Designing a nanobody against ribonuclease VapC

How does a binder cover a patch where oily and charged side chains lie side by side? This largely helical site on ribonuclease VapC from Thiomonas arsenitoxydans poses that problem: burying nonpolar surface pays, while stripping water from a charge costs energy unless a partner replaces it.

The target sequence is: MVDSSAWLEYFADGPSAEHFAPIIEKPEALLVPTITLFEVFKRVAVQRDENDAIACVAVMQQGEVVPIDAARALQAAKLSLKHRLPTADSLIYATAQQAGAELWTQNADFEGLPGVRHFSKARI

The starting nanobody is: QVQLQESGGGLVQAGGSLRLSCAASGSILGILMMGWYRQAPGKEREFVAGISILGGTKYADSVKGRFTISRDNDTVYLQMNSLKPEDTAVYYCAASHYVRRTYAEAYPYWGQGTQVTVSS

Backbone model:
Amino acid sequence: MVDSSAWLEYFADGPSAEHFAPIIEKPEALLVPTITLFEVFKRVAVQRDENDAIACVAVMQQGEVVPIDAARALQAAKLSLKHRLPTADSLIYATAQQAGAELWTQNADFEGLPGVRHFSKARI
Amino acid sequence: QVQLQESGGGLVQAGGSLRLSCAASGSILGILMMGWYRQAPGKEREFVAGISILGGTKYADSVKGRFTISRDNDTVYLQMNSLKPEDTAVYYCAASHYVRRTYAEAYPYWGQGTQVTVSS
Repeated sequence: MVDSSAWLEYFADGPSAEHFAPIIEKPEALLVPTITLFEVFKRVAVQRDENDAIACVAVMQQGEVVPIDAARALQAAKLSLKHRLPTADSLIYATAQQAGAELWTQNADFEGLPGVRHFSKARI
Repeated sequence: QVQLQESGGGLVQAGGSLRLSCAASGSILGILMMGWYRQAPGKEREFVAGISILGGTKYADSVKGRFTISRDNDTVYLQMNSLKPEDTAVYYCAASHYVRRTYAEAYPYWGQGTQVTVSS
């Protein structure tokens, strides 16, 4: 599983894109929380345009889209309090925890958390 | 299913400029990467420039500062300034549904090529 930071890095061909490429380029084995669709769509639509946002989320939806149900929302609230995570990050982390999936990210909010593979943002 | 058509090649004097265009058509939804390669006679095809869907660019060292890649919808441009005789080659447009580094093998779709000739 990856968060929106990993998706955006990949789509931008940024300095860390090669770290995320191995997991992103096997979408049939990838879990995609619906909150990451929201975050990527909004970010791309503002930064580029809606057509590019549609193209990005079409690629993401080749994975298994995981909706937010009540149980996942309550788990995310507990994780948000325990780890001082923002709302979107806690929903992503809860989804990874419930699926037993490792979360790959360059978002510093996840650094040091159990089940997270964090890549530092490369400087260029 | 993806068709790429290059245009804008031609003959130019050294120090001059050309702008290449590549129009993509067909099943283009989900193309994440487009780029330019070139092949001089008797040489292997080499990477020139690439652009991702979010505007990330890569350039070969030999063209950095002289060439600029850009994208507008489904068309990719290569602005070539300060051209040298060494830039003489057939220029190919390439596209992929995946963001790849500079490896040509990662690009399943190719154009027919456009000739660029730089005279001294």

All structures and binding effects here are computed predictions, with none measured in a laboratory. Numbering is sequential along each chain, and CDR1 to CDR3 are the nanobody's binding loops. Each design is made from, and compared with, the best so far, called the parent.

Would V99A+R101L+A106Y, all in CDR3, bind less well than the parent?

Result: Yes, it is predicted to bind less well. Ala99 keeps valine's backbone hydrogen bond and packing with target Tyr10 but no longer reaches target Asp13, which Leu101 only grazes. Tyr106 finds no partner. The binder's Leu54 also loses its backbone hydrogen bond to target Phe11, so several small losses may add up.

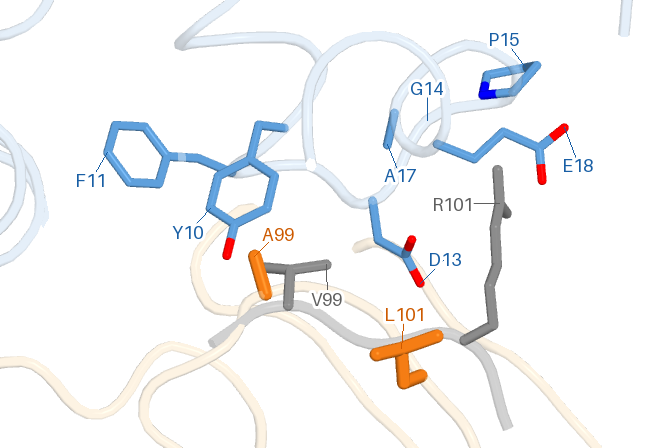
V99A and R101L near target Tyr10 and Asp13, with old side chains gray, new ones orange and target residues blue. In every panel, a dashed line is a polar contact in that particular model; a bond that most other predictions lack is treated as absent in the text.

Would L29E+L54Y+G55S hurt the binder's grip?

Result: Yes, predicted binding weakens greatly, and no reliable pose emerges. In the parent, Leu29 of CDR1 rests on target Ala55, while Leu54 of CDR2 nestles against target Phe11, Ala12 and Val44. A charge at the first nonpolar spot or a bulky phenol at the second could be responsible.

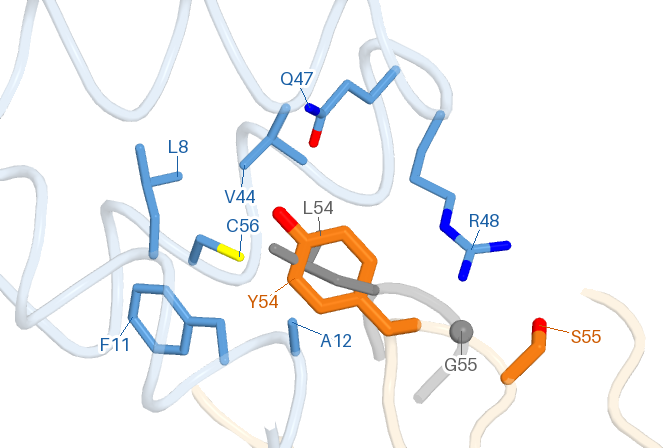
L54Y and G55S near target Phe11, Val44 and Arg48.

Does S52G+L54N, in CDR2, leave the target more firmly bound?

Result: No, far less firmly in the prediction, which cannot place the binder with confidence. Glycine lacks the hydroxyl through which Ser52 bonds to the backbone of target Phe11 and Ala12. Asparagine is about leucine's size but polar, probably a poor match for that oily patch.

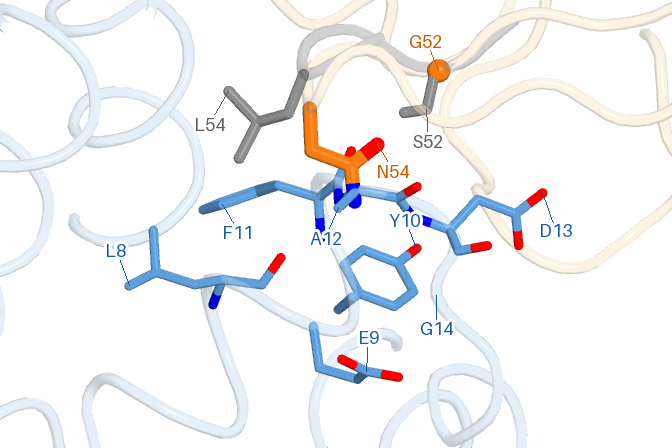
S52G and L54N laid onto the parent's pose, near target Phe11 and Ala12.

Will S52I+L54P+G56N let the binder engage more strongly?

Result: No, modelled binding is much weaker and the pose uncertain. Isoleucine replaces the hydroxyl at binder position 52 with branched bulk. Proline has no backbone NH and restricts the loop, as may losing Gly56, so CDR2 may no longer fit against target Phe11 and Ala12.

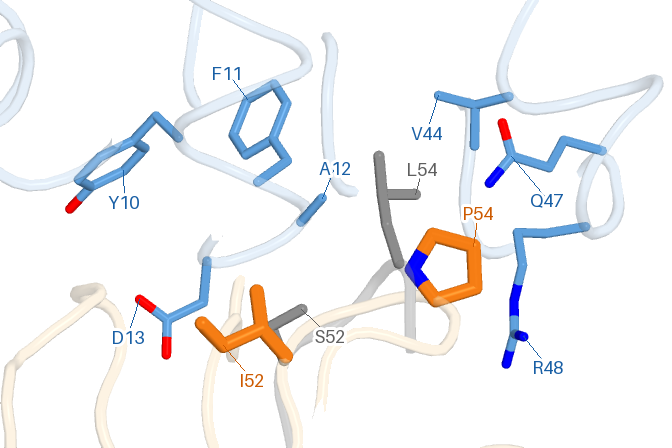
S52I and L54P laid onto the parent's pose, near target Phe11, Ala12 and Val44.

Would the gentler-looking S52T+V99S bind less well than the parent?

Result: Yes, weaker binding is expected. Thr52 retains a hydroxyl yet only brushes the target, losing serine's hydrogen bonds. The binder's Ile53 stops packing against target Phe11, and Leu54 loses its backbone bond there, suggesting that the added methyl displaces CDR2. Ser99 bonds to the backbone of target Tyr10 but gives up valine's contact with target Asp13.

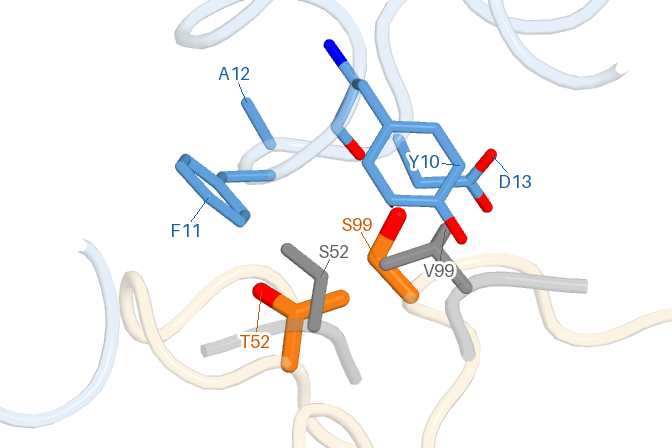
S52T and V99S beside target Tyr10, Phe11, Ala12 and Asp13.

Would G55W+Y98K+R100N loosen the binder's hold?

Result: Yes, the predicted hold is far weaker, with no dependable pose. The parent's Tyr98 lies against target Glu25, and its Arg100 skims target Asp13 and Glu25. Lysine might seem suited to those acids, but any benefit is outweighed. Tryptophan may crowd target Arg48, which the binder's tiny Gly55 only just meets.

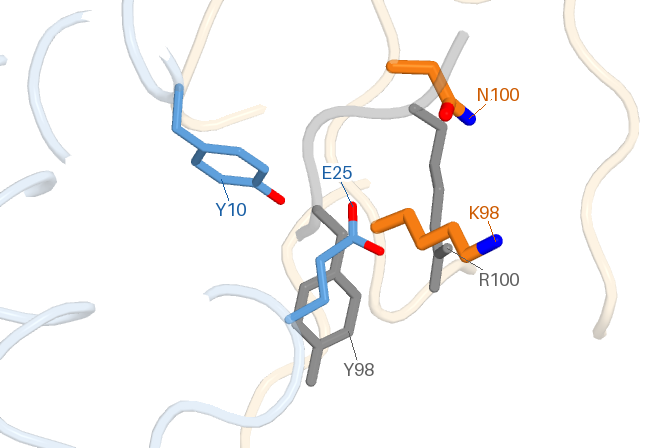
Y98K and R100N near target Tyr10 and Glu25.

Is the target held more firmly after L32I+I53K+Y98F?

Result: No, computed binding falls sharply and the placement is unreliable. The binder's Leu32 covers target Phe11 and Val59, and its Ile53 meets target Phe11, Asp52 and Cys56. Despite the nearby acid, lysine would probably bury a charge against nonpolar surface. The subtler mutations at 32 and 98 may contribute too.

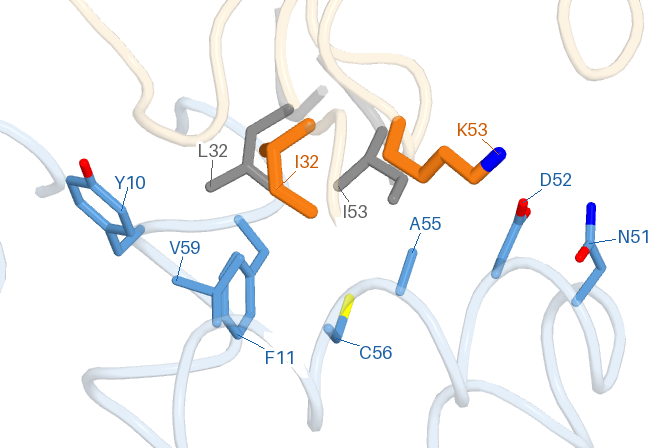
L32I and I53K near target Phe11, Asp52, Cys56 and Val59.

Will S52Y+L54Q+G56Y strengthen the interaction?

Result: No, it is predicted to be much weaker, and no convincing complex forms. Two large rings replace small CDR2 residues beside target Ala12, where room may be scarce. Glutamine meanwhile offers a polar amide where Leu54 supplied hydrocarbon to target Phe11 and Val44.

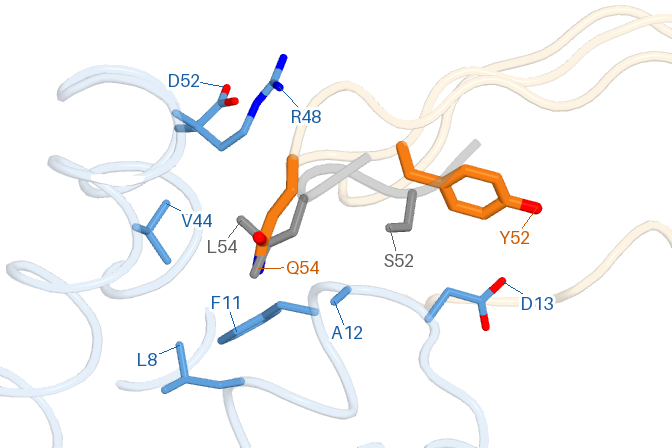
S52Y and L54Q near target Phe11, Ala12 and Val44.

Would M33A+V99N+T102R bind less well than the parent?

Result: Yes, less well in the model. Asn99 adds a hydrogen bond to the backbone of target Tyr10, but binder positions 33 and 99 both let go of target Asp13, and Arg102 makes no lasting contact. Elsewhere, Ile53's packing and Leu54's backbone bond with target Phe11 disappear, as does the salt bridge from framework Arg71 to target Asp52. The new bond apparently cannot repay these losses.

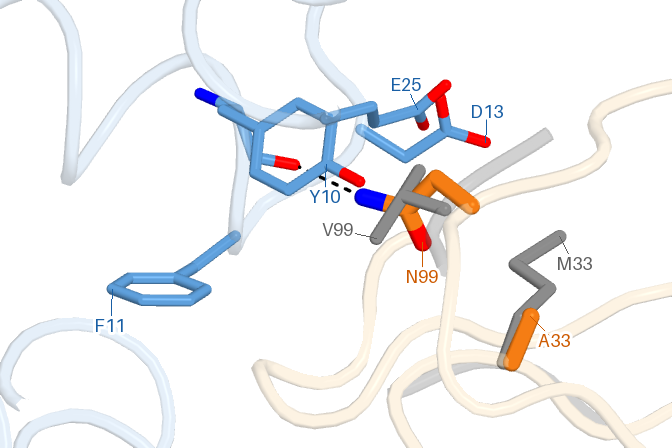
M33A and V99N near target Tyr10, Phe11 and Asp13.

Would L32S+L54F+R101M weaken the grip?

Result: Yes, the predicted loss is large, leaving the pose unresolved. Both parent leucines touch target Phe11, whereas the binder's Arg101 has no steady partner. Serine probably leaves the ring exposed on one side, and phenylalanine, though oily, may be the wrong shape on the other.

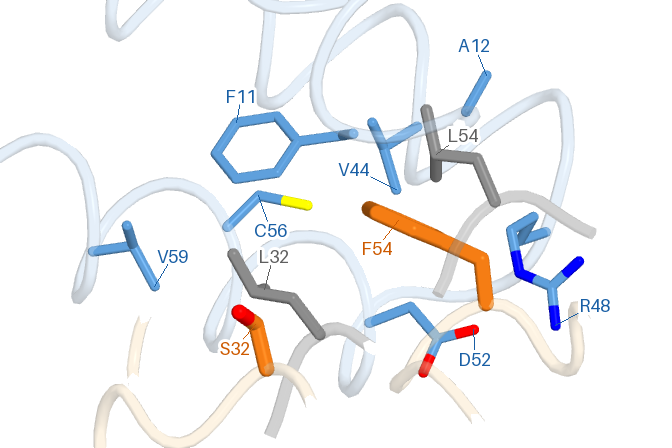
L32S and L54F near target Phe11, Val44 and Val59.

Does I53Y+L54N+V99Y secure the target more firmly?

Result: No, far less firmly by computation, with no trustworthy pose. Compact aliphatic side chains that lie against target Tyr10 and Phe11 all change together. The tyrosines may be too large and the asparagine too polar, though their effects cannot be separated.

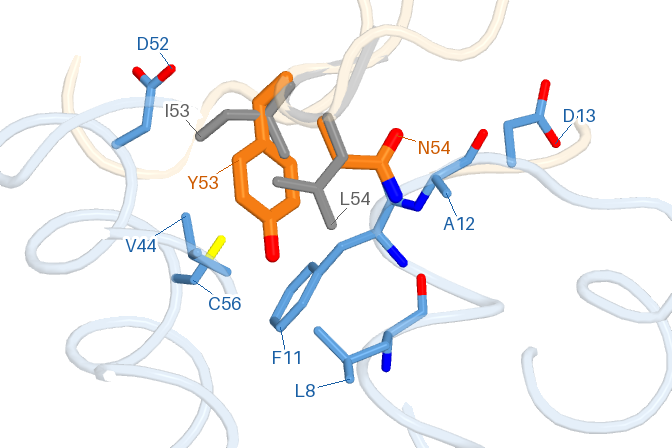
I53Y and L54N laid onto the parent's pose, near target Phe11, Val44 and Cys56.

Will L29N+G30S+S52E make the binder engage more strongly?

Result: No, much weaker binding is expected, and the binder's position is in doubt. CDR1 becomes more polar opposite target Ala55 and Val59. Glutamate at binder position 52 cannot donate serine's hydrogen bonds and may also repel target Asp13.

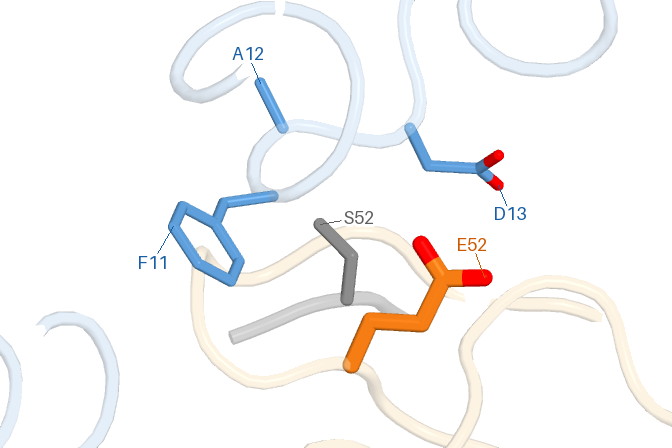
S52E beside target Phe11, Ala12 and Asp13.

Would L32W+Y98L bind less well than the parent?

Result: Yes, far less well in the prediction, which settles on no clear pose. Tryptophan may overfill the space that Leu32 occupies between target Phe11 and Val59. Leucine also removes the binder's ring beside target Glu25, and this pair alone cannot show which mutation matters.

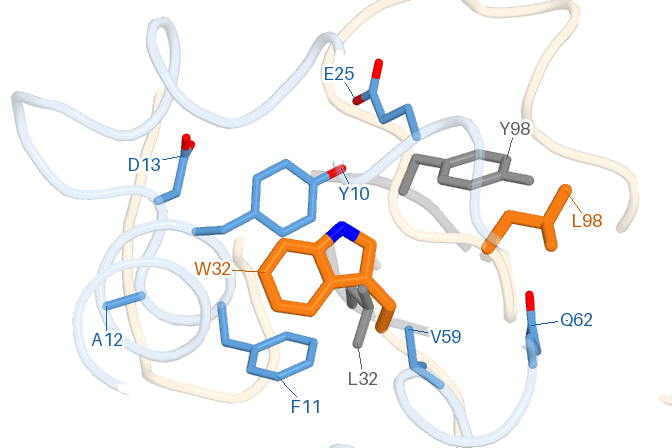
L32W and Y98L near target Phe11, Glu25 and Val59.

Would G30P+Y98L hurt the binder's grip?

Result: No, it is predicted to improve it. Where Gly30 of CDR1 hardly reached target Ala55 and Val59, proline's nonpolar ring presses against both and may also stiffen the loop. Leu98 keeps the contact with target Glu25, which points to tryptophan as the previous design's problem.

The interface also shifts. The binder's Met33 settles against target Asp13, and its Arg71 trades the salt bridge with target Asp52 for a backbone hydrogen bond to target Arg48. The gain comes even though binder Leu29 leaves target Ala55, Leu54 loses its backbone bond to target Phe11, and framework Asp72 nears the like charge of target Asp49. This design becomes the parent.

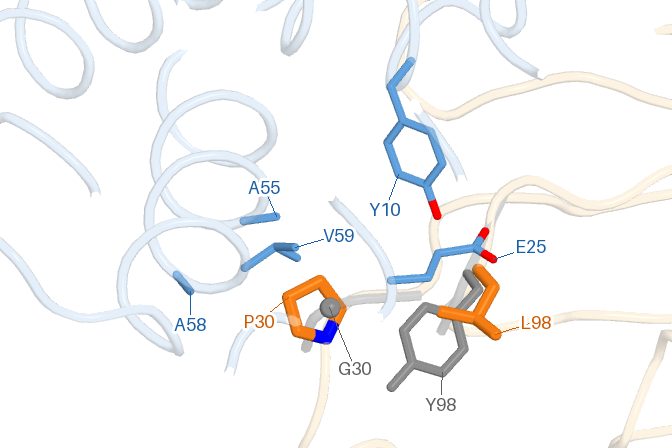
G30P and Y98L with target Ala55, Val59 and Glu25.

Does L54R+L98T leave the target bound more firmly than the new parent does?

Result: No, modelled binding is far weaker, without a credible pose. Arginine brings a long, charged side chain to the patch of target Phe11, Ala12 and Val44, and could be repelled by target Arg48. The shorter threonine may also fall short of target Glu25.

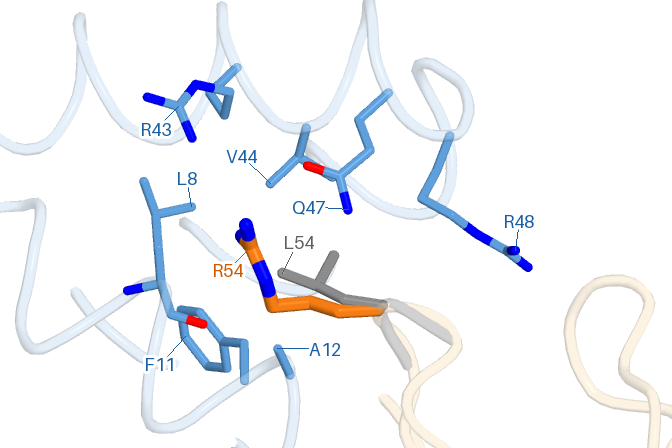
L54R laid onto the parent's pose, near target Phe11, Val44 and Arg48.

Will L32E+M33I+I53Q give stronger engagement?

Result: No, predicted binding drops steeply and the arrangement is uncertain. The parent's Leu32 touches target Tyr10, Phe11 and Val59, and its Ile53 also helps cover target Phe11. An acid and an amide would probably shed water there for little return, while Ile33 may miss methionine's contact with target Asp13.

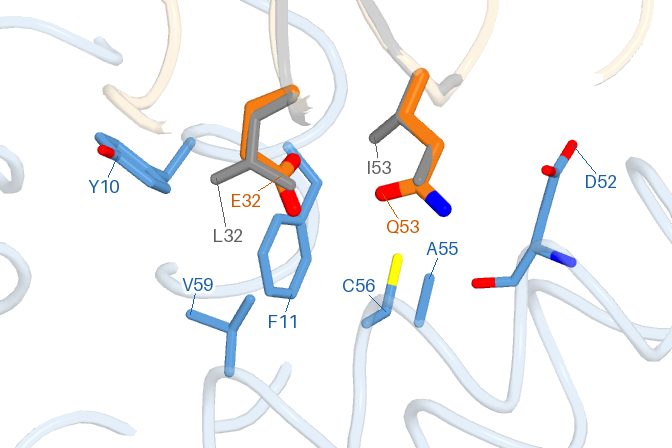
L32E and I53Q laid onto the parent's pose, near target Phe11, Cys56 and Val59.

Would T57A+V99S+R101L bind less well than the parent?

Result: No, it is expected to bind better. Ser99 keeps valine's backbone bond to target Tyr10, and its hydroxyl adds bonds to the backbone of target Tyr10 and Phe11. That plausibly outweighs losing Arg101's salt bridge and Val99's packing with target Asp13, along with Leu32's contact with target Tyr10. Binder position 57 has no steady contact before or after.

V99S and R101L each appeared in a losing design earlier, so their companions or the changed parent evidently matter. All three mutations carry forward.

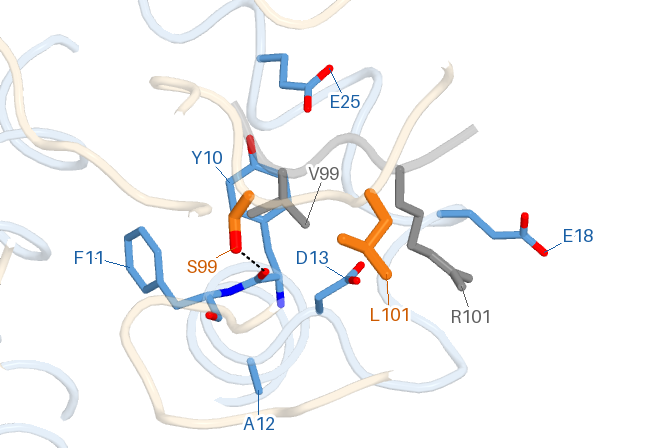
V99S and R101L near target Tyr10, Phe11 and Asp13.

Would M33A+G56D+P108G loosen the binder's hold?

Result: No, the computed hold improves, and these mutations are kept. Asp56 rests against target Ala12, which glycine only grazed. Ala33 gives up methionine's contact with target Asp13, but the binder's Leu101 now packs there, and its Ser99 closes on target Phe11. Position 108 of CDR3 stays out of contact. Closer packing may explain the gain, though the contacts are not decisive: hydrogen bonds from binder Ser52 to target Ala12 and from binder Ile53 to target Arg48 are lost.

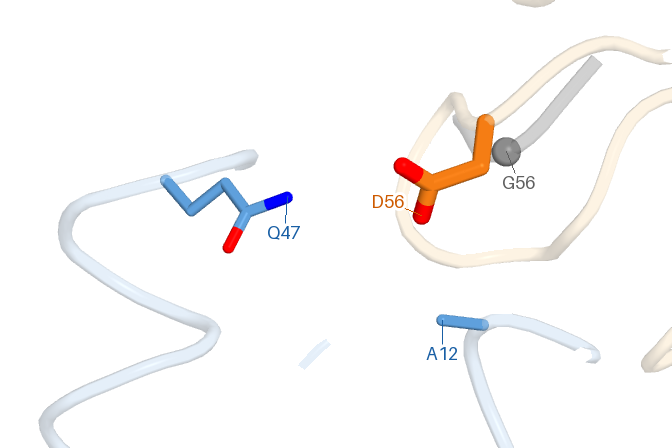
G56D near target Ala12 and Gln47.

This last design is the best overall and is predicted to bind far better than the start, with a confidently modelled interface. It carries G30P+M33A+G56D+T57A+Y98L+V99S+R101L+P108G.

Its sequence is: QVQLQESGGGLVQAGGSLRLSCAASGSILPILAMGWYRQAPGKEREFVAGISILGDAKYADSVKGRFTISRDNDTVYLQMNSLKPEDTAVYYCAASHLSRLTYAEAYGYWGQGTQVTVSS

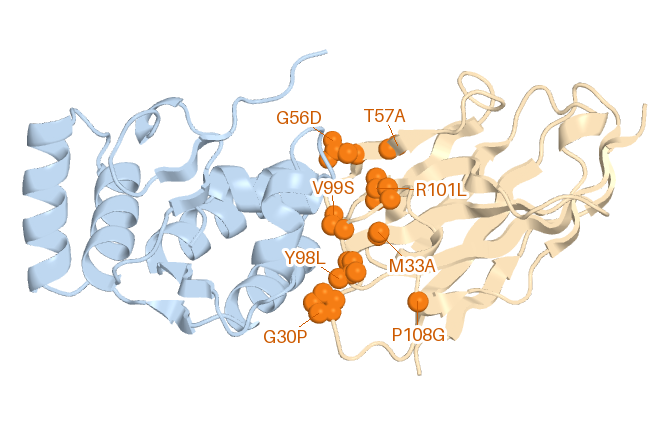
The final complex, with the target pale blue, the binder pale orange and side chains that differ from the start as orange spheres.

What, then, does this target want? The predictions favor medium-sized aliphatic side chains around target Phe11, supplied by the binder's Leu32, Ile53 and Leu54, with Pro30 extending the cover to target Ala55 and Val59. They favor small serines beside the target's backbone, at binder position 52 against target Ala12 and at 99 for hydrogen bonds to target Tyr10 and Phe11. Polar partners surround this core: binder Lys58 pairs with target Asp13, Arg100 with target Glu25, and framework Asn73 with target Asp49 and Asp52. The binder's Asp56, Leu98 and Leu101 add packing at the edges.

The predictions disfavor charges, polar groups and large rings at binder positions 32, 53 and 54, and every design that replaces Ser52 fares worse. Because mutations always come in groups, these preferences are inferences, but together they favor keeping the snug oily core and adding contacts around it.